Side-chain recognition at the surface of the toxin CcdB

A phenylalanine ends the chain of the bacterial toxin CcdB, just beyond a helix rich in leucine and phenylalanine. Together with a neighbouring strand and several loops, this greasy tail formed the site for a 72-residue minibinder.

Target sequence: MDRRIMARYDVYEIQNSAIDFVLDIQADLLNHLKSTVVIPMVDKKHFDSEILEHLHPVINVNDQDYILVTTDLSAIPRSYLGACVCNIRKSHDLDITNALDFLFQGF

Starting binder sequence: SPESFRLPLRSPEELFALLHLLASMDDKEDKERIVRRYMPDAEISYDDNGNLVIRLEGGGRVLNIRVVRVEN

This is the structural model for those sequences.
Amino acid sequence: MDRRIMARYDVYEIQNSAIDFVLDIQADLLNHLKSTVVIPMVDKKHFDSEILEHLHPVINVNDQDYILVTTDLSAIPRSYLGACVCNIRKSHDLDITNALDFLFQGF
Amino acid sequence: SPESFRLPLRSPEELFALLHLLASMDDKEDKERIVRRYMPDAEISYDDNGNLVIRLEGGGRVLNIRVVRVEN
């Protein structure tokens, strides 16, 4: 029987929020912890802030574009995560990794 | 002088380890001491639910971090 294993760059629904999805950026070796680190994904059509090049990559999920708001991180209990809708490692690994690296260059 | 044990965060993995430690803690003074030790330039606040909020500015960038406590 195959068991669903939580993976880095899984995209989850989040209830009771204006945010459509969150991206799980926790390392796979740490997926047994009760908490994880997430970044919000906001529908590009409704994103009303300045998009900072390289820090806010555009992620396509189910033919819609979302802004990955890398500048807003949260450590949350895994119990807050809803349904996993996809994993974007194959399509966006470089964009996400570059955004995280770029964020830390300036601190 | 040589670098102290208060090294700058150099990678997302170091930040994540720090955030997991903070999420396990109850005492606000203890959490603030840890944040000041590892992120001395950060501003510390709390949201309406009492979650720890950490703000870092540098290099024309702002990083906002929220830490929700994990219940035991």

The binder's first helix lay against target Ile25, Gln26, Val37 and Phe104. Its third strand paired, backbone to backbone, with the target stretch from Thr71 to Ala75, and its second strand touched the terminal Phe107. Every structure and effect described here was computed, and none was measured.

Each mutant was made from the running best, initially the starting design, and compared with it. Mutations were carried forward only where stated. Mutated positions belong to the binder, and the residues they touch belong to the target.

Mutant 1. The first set was p.Phe16Glu/p.Leu19Ile/p.Asn64Asp/p.Arg66Glu. In the helix, Phe16 had rested on target Ile25 and Val37, and Leu19 had grazed Val37 and Ala75. Asn64 and Arg66 had paired with the target strand, Asn64 also hydrogen-bonding to Asp72. The set was predicted to impair binding severely. Glu16 left the hydrophobic patch for a hydrogen bond to the Ala27 backbone, Ile19 touched Ala75, and Glu66 bonded to Ser74. Strand pairing survived, but Asp64 sat near the like-charged Asp72. Lost aromatic packing and charge repulsion were both plausible costs.

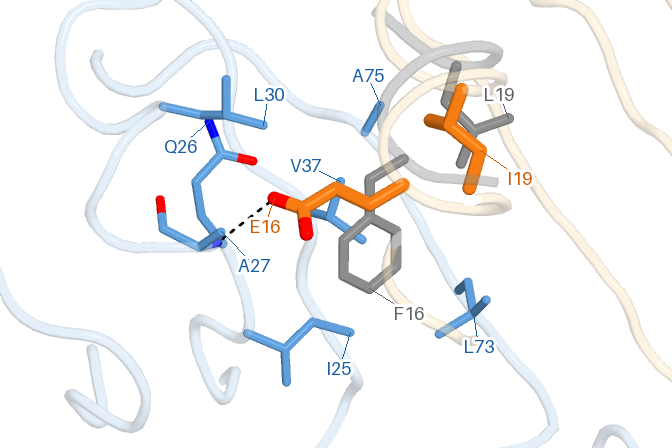
The binder mutations p.Phe16Glu/p.Leu19Ile near target Ile25, Ala27, Val37 and Ala75, with old side chains in gray, new ones in orange and target residues in blue. Here and below, any dashes link polar atoms that lie close in one sampled model; the text goes by what most predictions agree on, which may be fewer bonds.

Mutant 2. In p.Leu63Gln/p.Asn64Leu, adjacent strand residues exchanged polar and nonpolar character. Leu63 had nestled among target Thr71, Leu73, Leu103 and Phe107, while Asn64 had bonded to Asp72. The exchange was predicted to be neutral. Gln63 hydrogen-bonded to the backbone of Thr70 and Thr71, perhaps offsetting its reduced packing. Leu64 kept the strand pairing, which suggested that the side-chain bond to Asp72 was dispensable.

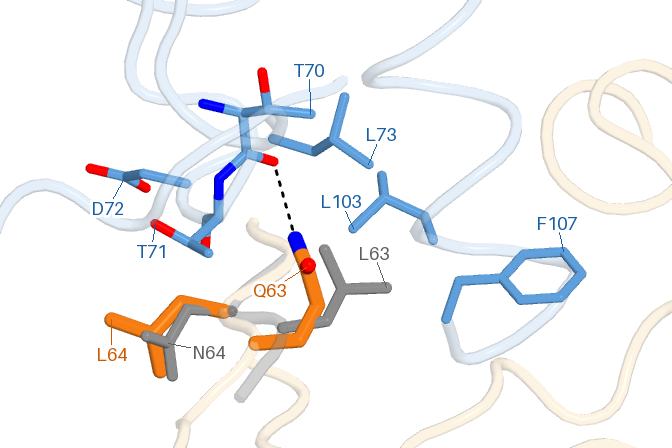
The p.Leu63Gln/p.Asn64Leu pair beside target Thr70, Thr71, Asp72, Leu73 and Leu103.

Mutant 3. This mutant carried p.His20Trp/p.Gly58Met/p.Leu63His/p.Val70Asp. His20 had hydrogen-bonded to target Gln26 and Ser35, and Gly58 had skimmed the tail. Leu63 had lain against Leu73 and Leu103, and Val70 against Lys34 and Ser35. The combination was predicted to be strongly deleterious. Met58 reached Leu103 and Phe104, but Trp20 kept only a contact with Leu33, His63 lost Leu73 and Phe107, and Asp70 scarcely met the target. Binder Asn64 also came unpaired, so the damage probably reflected a disturbance across the interface.

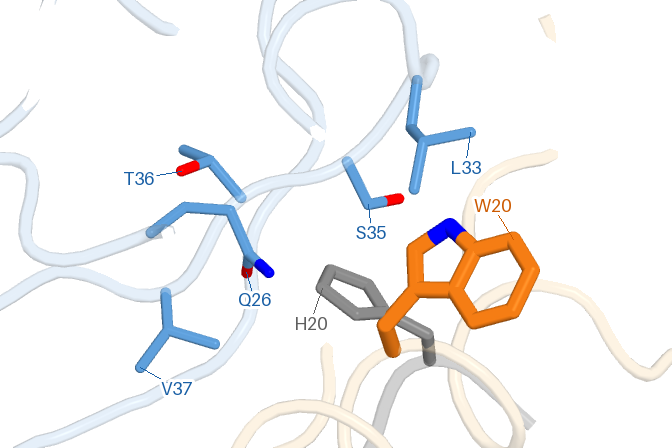
The p.His20Trp mutation with target Gln26, Leu33, Ser35, Thr36 and Val37.

Mutant 4. Next came p.Leu19Gln/p.Leu63Phe/p.Arg66Glu/p.Val70Ala. Leu19 had brushed target Val37, Leu63 had touched Leu73 and Leu103, Arg66 had paired with Leu73 and Ala75, and Val70 had leaned on Lys34 and Ser35. Binding was predicted to be greatly impaired. The complex could not be modelled reliably, so contacts offered no explanation. Glu66 was shared with mutant 1, which made it a suspect without establishing its role.

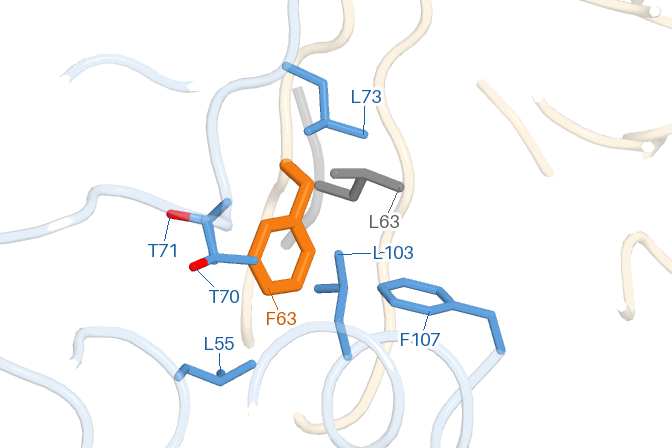
The p.Leu63Phe mutation laid onto the earlier design's pose, near target Thr71, Leu73, Leu103 and Phe107.

Mutant 5. The mutations p.Leu15Glu/p.Val62Glu/p.Asn64Asp/p.Arg66Lys affected both helix and strand. Leu15 had pressed against target Phe104, Val62 had grazed Thr71 and Phe107, and Asn64 and Arg66 had paired with the target strand. Together they were predicted to be highly deleterious, and again no dependable arrangement emerged. A carboxylate facing Phe104 and another beside Asp72 would both be unfavourable on chemical grounds, although neither was tested alone.

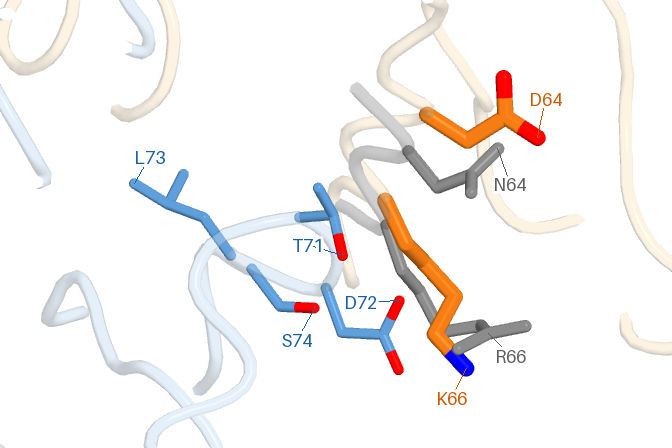
The p.Arg66Lys/p.Asn64Asp mutations alongside target Thr71, Asp72, Leu73 and Ser74.

Mutant 6. With p.Glu57Val/p.Leu63Arg, one mutation replaced a glutamate that just reached target Phe107, and the other replaced the leucine among Thr71, Leu73, Leu103 and Phe107. The pair was predicted to impair binding. Val57 made no lasting contact. Arg63 bonded to the Leu103 backbone and touched Gly106, but gave up Thr71 and Leu73. Although binder Leu15 and Ile65 picked up Phe107, a long, charged side chain probably suited this largely nonpolar hollow poorly.

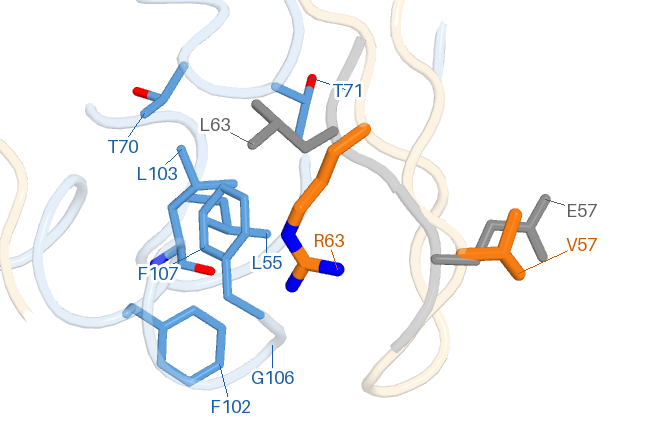
The p.Leu63Arg/p.Glu57Val mutations near target Thr71, Leu103, Gly106 and Phe107.

Mutant 7. Both residues altered by p.Leu19Phe/p.Glu71Met had made only glancing contacts, Leu19 with target Val37 and Ala75, and Glu71 with Lys34. The result was predicted to be deleterious. Phe19 settled on Val37 and Leu73, and Met71 stayed peripheral. Meanwhile binder Ile65 lost Leu73 and binder Val70 lost Ser35. The larger ring may have gained its contacts by displacing the binder's own strand.

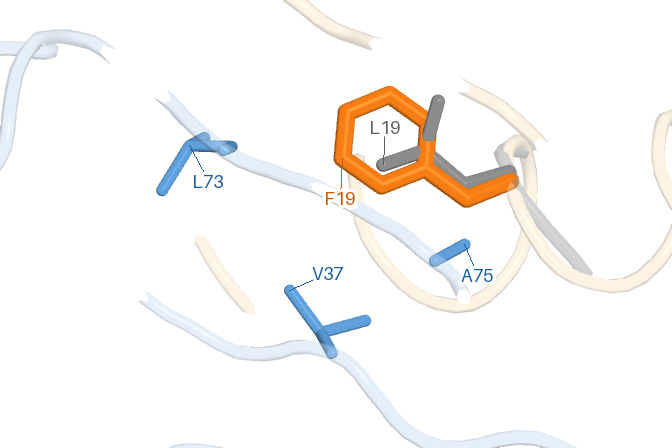
The p.Leu19Phe mutation facing target Val37, Leu73 and Ala75.

Mutant 8. The pair p.His20Asn/p.Arg66Met changed the histidine that bonded to target Gln26 and Ser35 and the arginine whose backbone paired with Leu73 and Ala75. It was predicted to improve binding, and this mutant became the running best. The smaller Asn20 preserved the hydrogen bonds with less packing, and binder Leu19 now rested on Val37. Met66 kept the pairing and laid its side chain over Ser74. A closer helix fit and added cover for the strand could each have contributed.

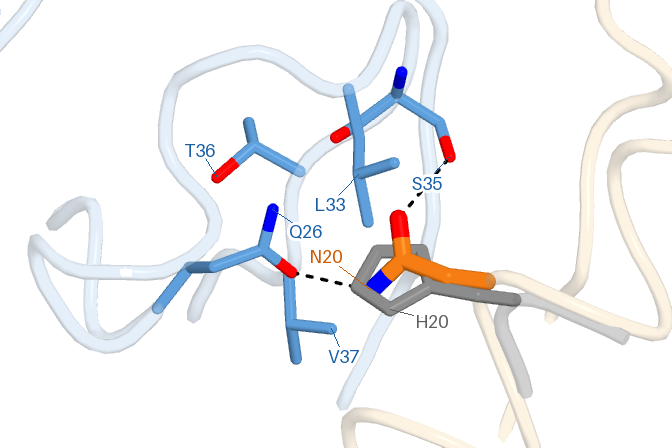
The p.His20Asn mutation among target Gln26, Leu33, Ser35 and Val37.

Mutant 9. On this new background, p.Arg61Glu/p.Val67Ala replaced an arginine that touched target Phe102 and bonded to its backbone, and a valine that skimmed Ala75. The mutations were predicted to impair binding. Glu61 lost that bond and lay against Leu55 and Phe107, while Ala67 remained marginal. An acid in such nonpolar surroundings was a likely cost, though alanine may also have weakened the strand.

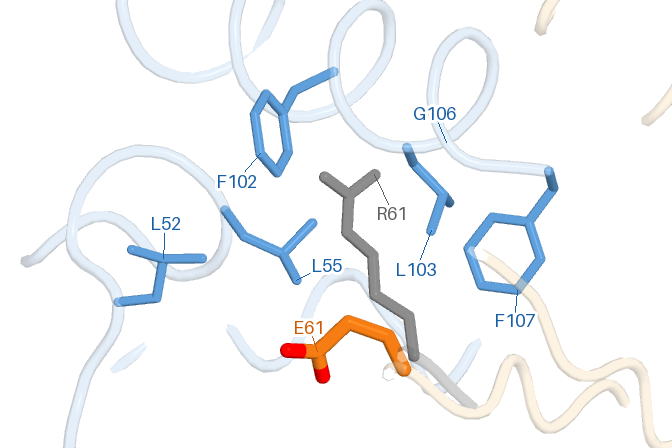
The p.Arg61Glu mutation near target Leu55, Phe102 and Phe107.

Mutant 10. This set was p.Ser11Tyr/p.Pro12Glu/p.Val62Lys/p.Val70Ala. Ser11 had grazed target Phe104 and Pro12 had rested on it; Val62 had brushed Thr71, and Val70 had met Lys34, Ser35 and Pro77. The net effect was predicted to be neutral. Tyr11 and Glu12 both touched Phe104, and Glu12 took over a salt bridge to target Arg8 from binder Glu13. Lys62 remained peripheral, Ala70 gave up most of the valine's packing, and binder Asn20 lost its bond to Ser35. Gains and losses apparently cancelled.

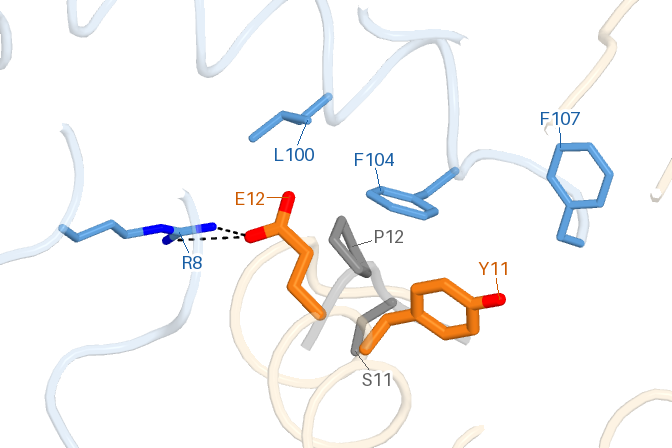
The p.Pro12Glu/p.Ser11Tyr mutations beside target Arg8, Leu100 and Phe104.

Mutant 11. In p.Ala23Pro/p.Leu63Phe, the residues replaced were an alanine just within reach of target Ser35 and the leucine touching Thr71, Leu73, Leu103 and Phe107. Binding was predicted to be essentially unchanged. Pro23 leaned on Ser35, and Phe63 kept all the leucine's partners except Phe107. The binder's N-terminal loop gained contacts with Leu103 and Phe104, while the Arg8 salt bridge was lost. The hollow seemed able to accept a ring, so Phe63 alone was unlikely to explain mutant 4.

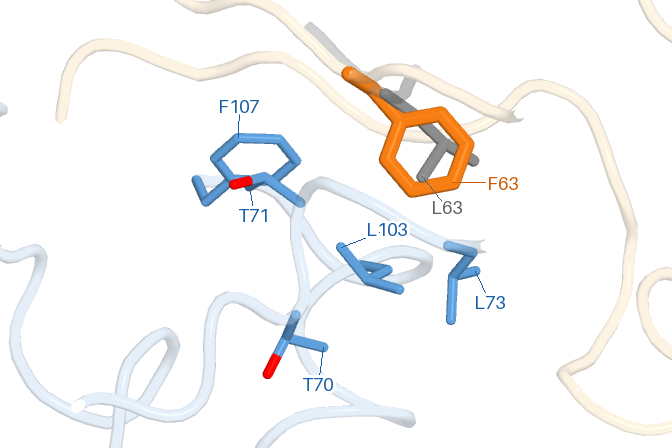
The p.Leu63Phe mutation with target Thr71, Leu73, Leu103 and Phe107.

Mutant 12. The mutations p.Leu15Met/p.Leu56Met substituted leucines that lay on target Phe104 and Phe107, respectively. They were predicted to be neutral. Each methionine kept the same partner, as might be expected if these aromatic surfaces needed nonpolar cover more than an exact shape.

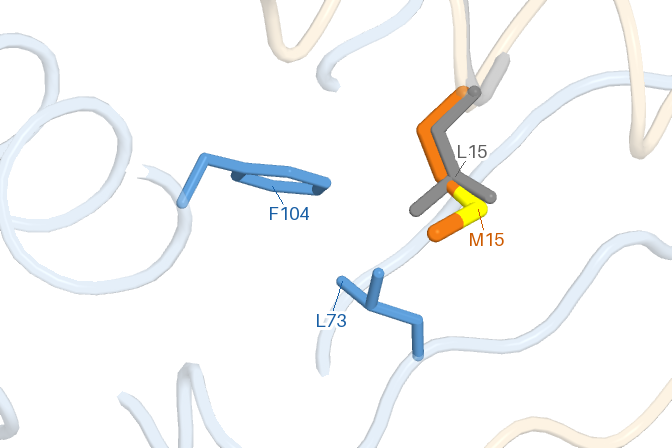
The p.Leu15Met mutation near target Leu73 and Phe104.

Mutant 13. With p.Asn20His/p.Ser24Glu, histidine returned in place of the asparagine bonded to target Gln26 and Ser35, and glutamate replaced a serine with no lasting contact. This was predicted to be deleterious. His20 recovered its broader packing and kept the hydrogen bonds, but binder Leu19 lost Val37 and binder Glu13 lost Arg8. Since Glu24 stayed clear of the target, the result pointed to the smaller amide as the better fit at position 20, although an indirect effect of the glutamate remained possible.

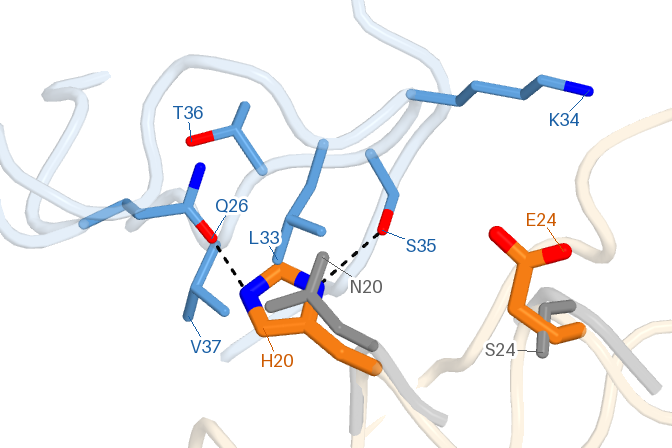
The p.Asn20His/p.Ser24Glu mutations near target Gln26, Leu33, Ser35 and Thr36.

Mutant 14. Side chains were added by p.Gly58Leu/p.Gly59Tyr where both glycines had skimmed target Gly106, and Gly58 also Phe107. The additions were predicted to leave binding about the same. Both reached Phe104, and Tyr59 bonded to its backbone while covering Gln105 and Gly106. Binder Leu56 and Leu63 lost Phe107, however, so one grip on the tail seemed to have been traded for another.

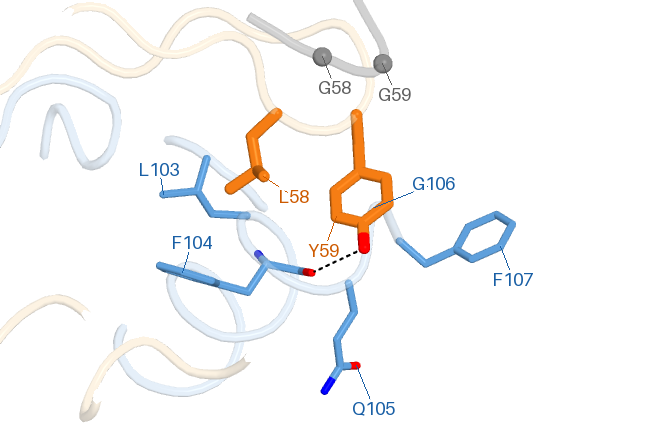
The p.Gly59Tyr/p.Gly58Leu mutations beside target Phe104, Gln105, Gly106 and Phe107.

Mutant 15. This mutant combined p.Phe16Leu/p.Glu57Leu/p.Arg61Gln/p.Leu63Phe. Phe16 had covered target Ile25 and Val37, Glu57 had grazed Phe107, Arg61 had bonded to Phe102, and Leu63 had occupied the hollow by Leu73 and Leu103. The combination was predicted to be neutral. Leu16 retained the hydrophobic patch, unlike the earlier glutamate, and Leu57 only brushed Leu103. Gln61 moved to Leu52 and Leu55, and Phe63 touched Thr70, Thr71 and Leu103. Neither the ring at 16 nor the arginine at 61 appeared essential.

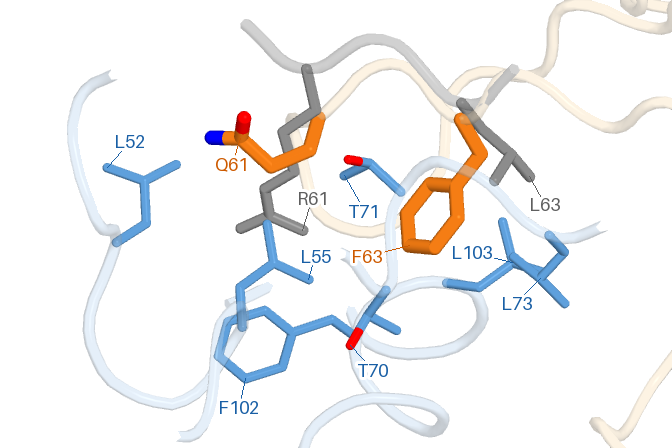
The p.Leu63Phe/p.Arg61Gln mutations among target Leu52, Leu55, Thr71 and Leu103.

Mutant 16. Lysines were introduced by p.Val62Lys/p.Glu71Lys. Val62 had just reached target Thr71, and the backbone of Glu71 had hydrogen-bonded to Lys34. No appreciable change in binding was predicted. That bond was lost, and both lysines made only fleeting contact, consistent with rim positions where charge can remain in water.

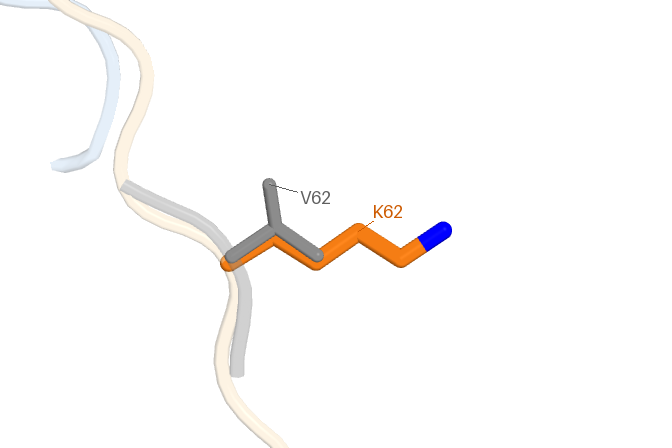
The p.Val62Lys mutation, with no target residue close enough to be drawn.

Mutant 17. The pair p.Leu56Met/p.Gly58Glu altered the leucine on target Phe107 and the glycine that skimmed Gly106 and Phe107. It was predicted to be neutral, even though neither new residue held a persistent contact. The second strand's hold on the terminal phenylalanine therefore seemed to contribute little.

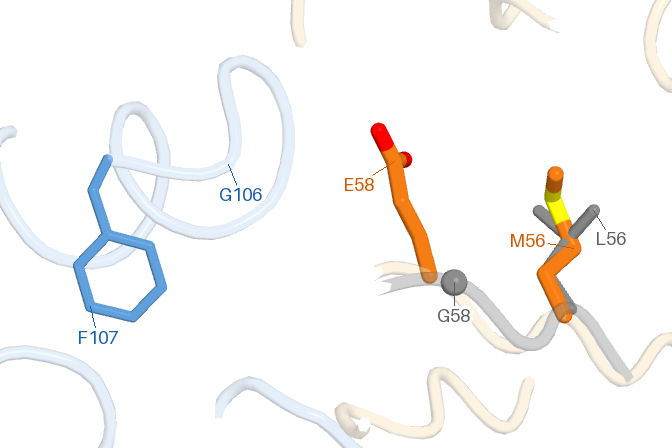
The p.Gly58Glu/p.Leu56Met mutations with target Gly106 and Phe107.

Mutant 18. In p.Ser4Pro/p.Arg10Pro/p.Pro12Glu/p.Arg61Val, the first two mutations changed loop residues without lasting target contacts. Pro12 had rested on target Phe104, and Arg61 had bonded to Phe102. The set was predicted to be beneficial and became the running best. Glu12 took over the Arg8 salt bridge and touched Phe104, despite lying near Asp101. Val61 met Leu55, and binder Phe5 settled onto Leu55, Phe102 and Gly106, while contacts with Phe107 were lost. The prolines, which only grazed the target, may have stiffened the loop, and the short valine may have made room for Phe5. No mutation was isolated, and Glu12 had already appeared in a neutral set.

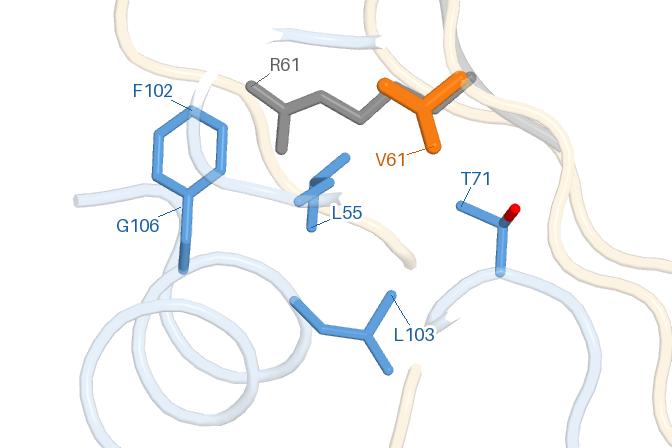
The p.Arg61Val mutation near target Leu55, Phe102, Leu103 and Gly106.

Mutant 18 was the overall best, carrying p.Ser4Pro/p.Arg10Pro/p.Pro12Glu/p.His20Asn/p.Arg61Val/p.Arg66Met. It was predicted to improve binding greatly over the starting design, and its interface was modelled with confidence.

Final binder sequence: SPEPFRLPLPSEEELFALLNLLASMDDKEDKERIVRRYMPDAEISYDDNGNLVIRLEGGGVVLNIMVVRVEN

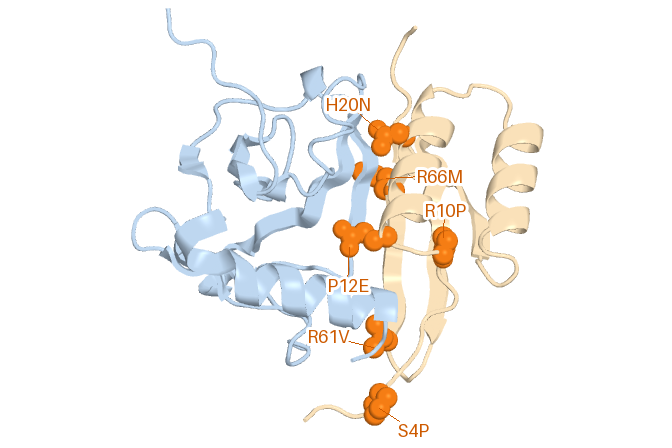
The whole final complex, with the target in pale blue, the binder in pale orange and the side chains that differ from the start as orange spheres.

The predictions favoured a binder that paired its backbone with target Thr71, Leu73 and Ala75 through positions 64, 66 and 68. Around this pairing they favoured nonpolar side chains: Leu63 and Ile65 on target Leu73, Met66 over Ser74, and Val68 against Ile76, Pro77 and Tyr80. In the helix, they favoured leucine or methionine at 15 for Phe104, phenylalanine or leucine at 16 for Ile25 and Val37, and a compact hydrogen-bonding residue at 20 for Gln26 and Ser35. The best model also paired Glu12 with target Arg8 and covered the Leu55, Phe102 and Leu103 surface with Phe5, Leu7 and Val61. Phe107, conspicuous as it was, did not need to be held.

The predictions disfavoured sets that put acids at 15, 16, 61, 64 or 66, arginine or histidine at 63, or larger rings at 19 or 20, though each of these came with other mutations. Added contact alone was a poor guide, since predicted gains came where the strand pairing and the helix's hydrogen bonds were preserved as nonpolar packing grew around them.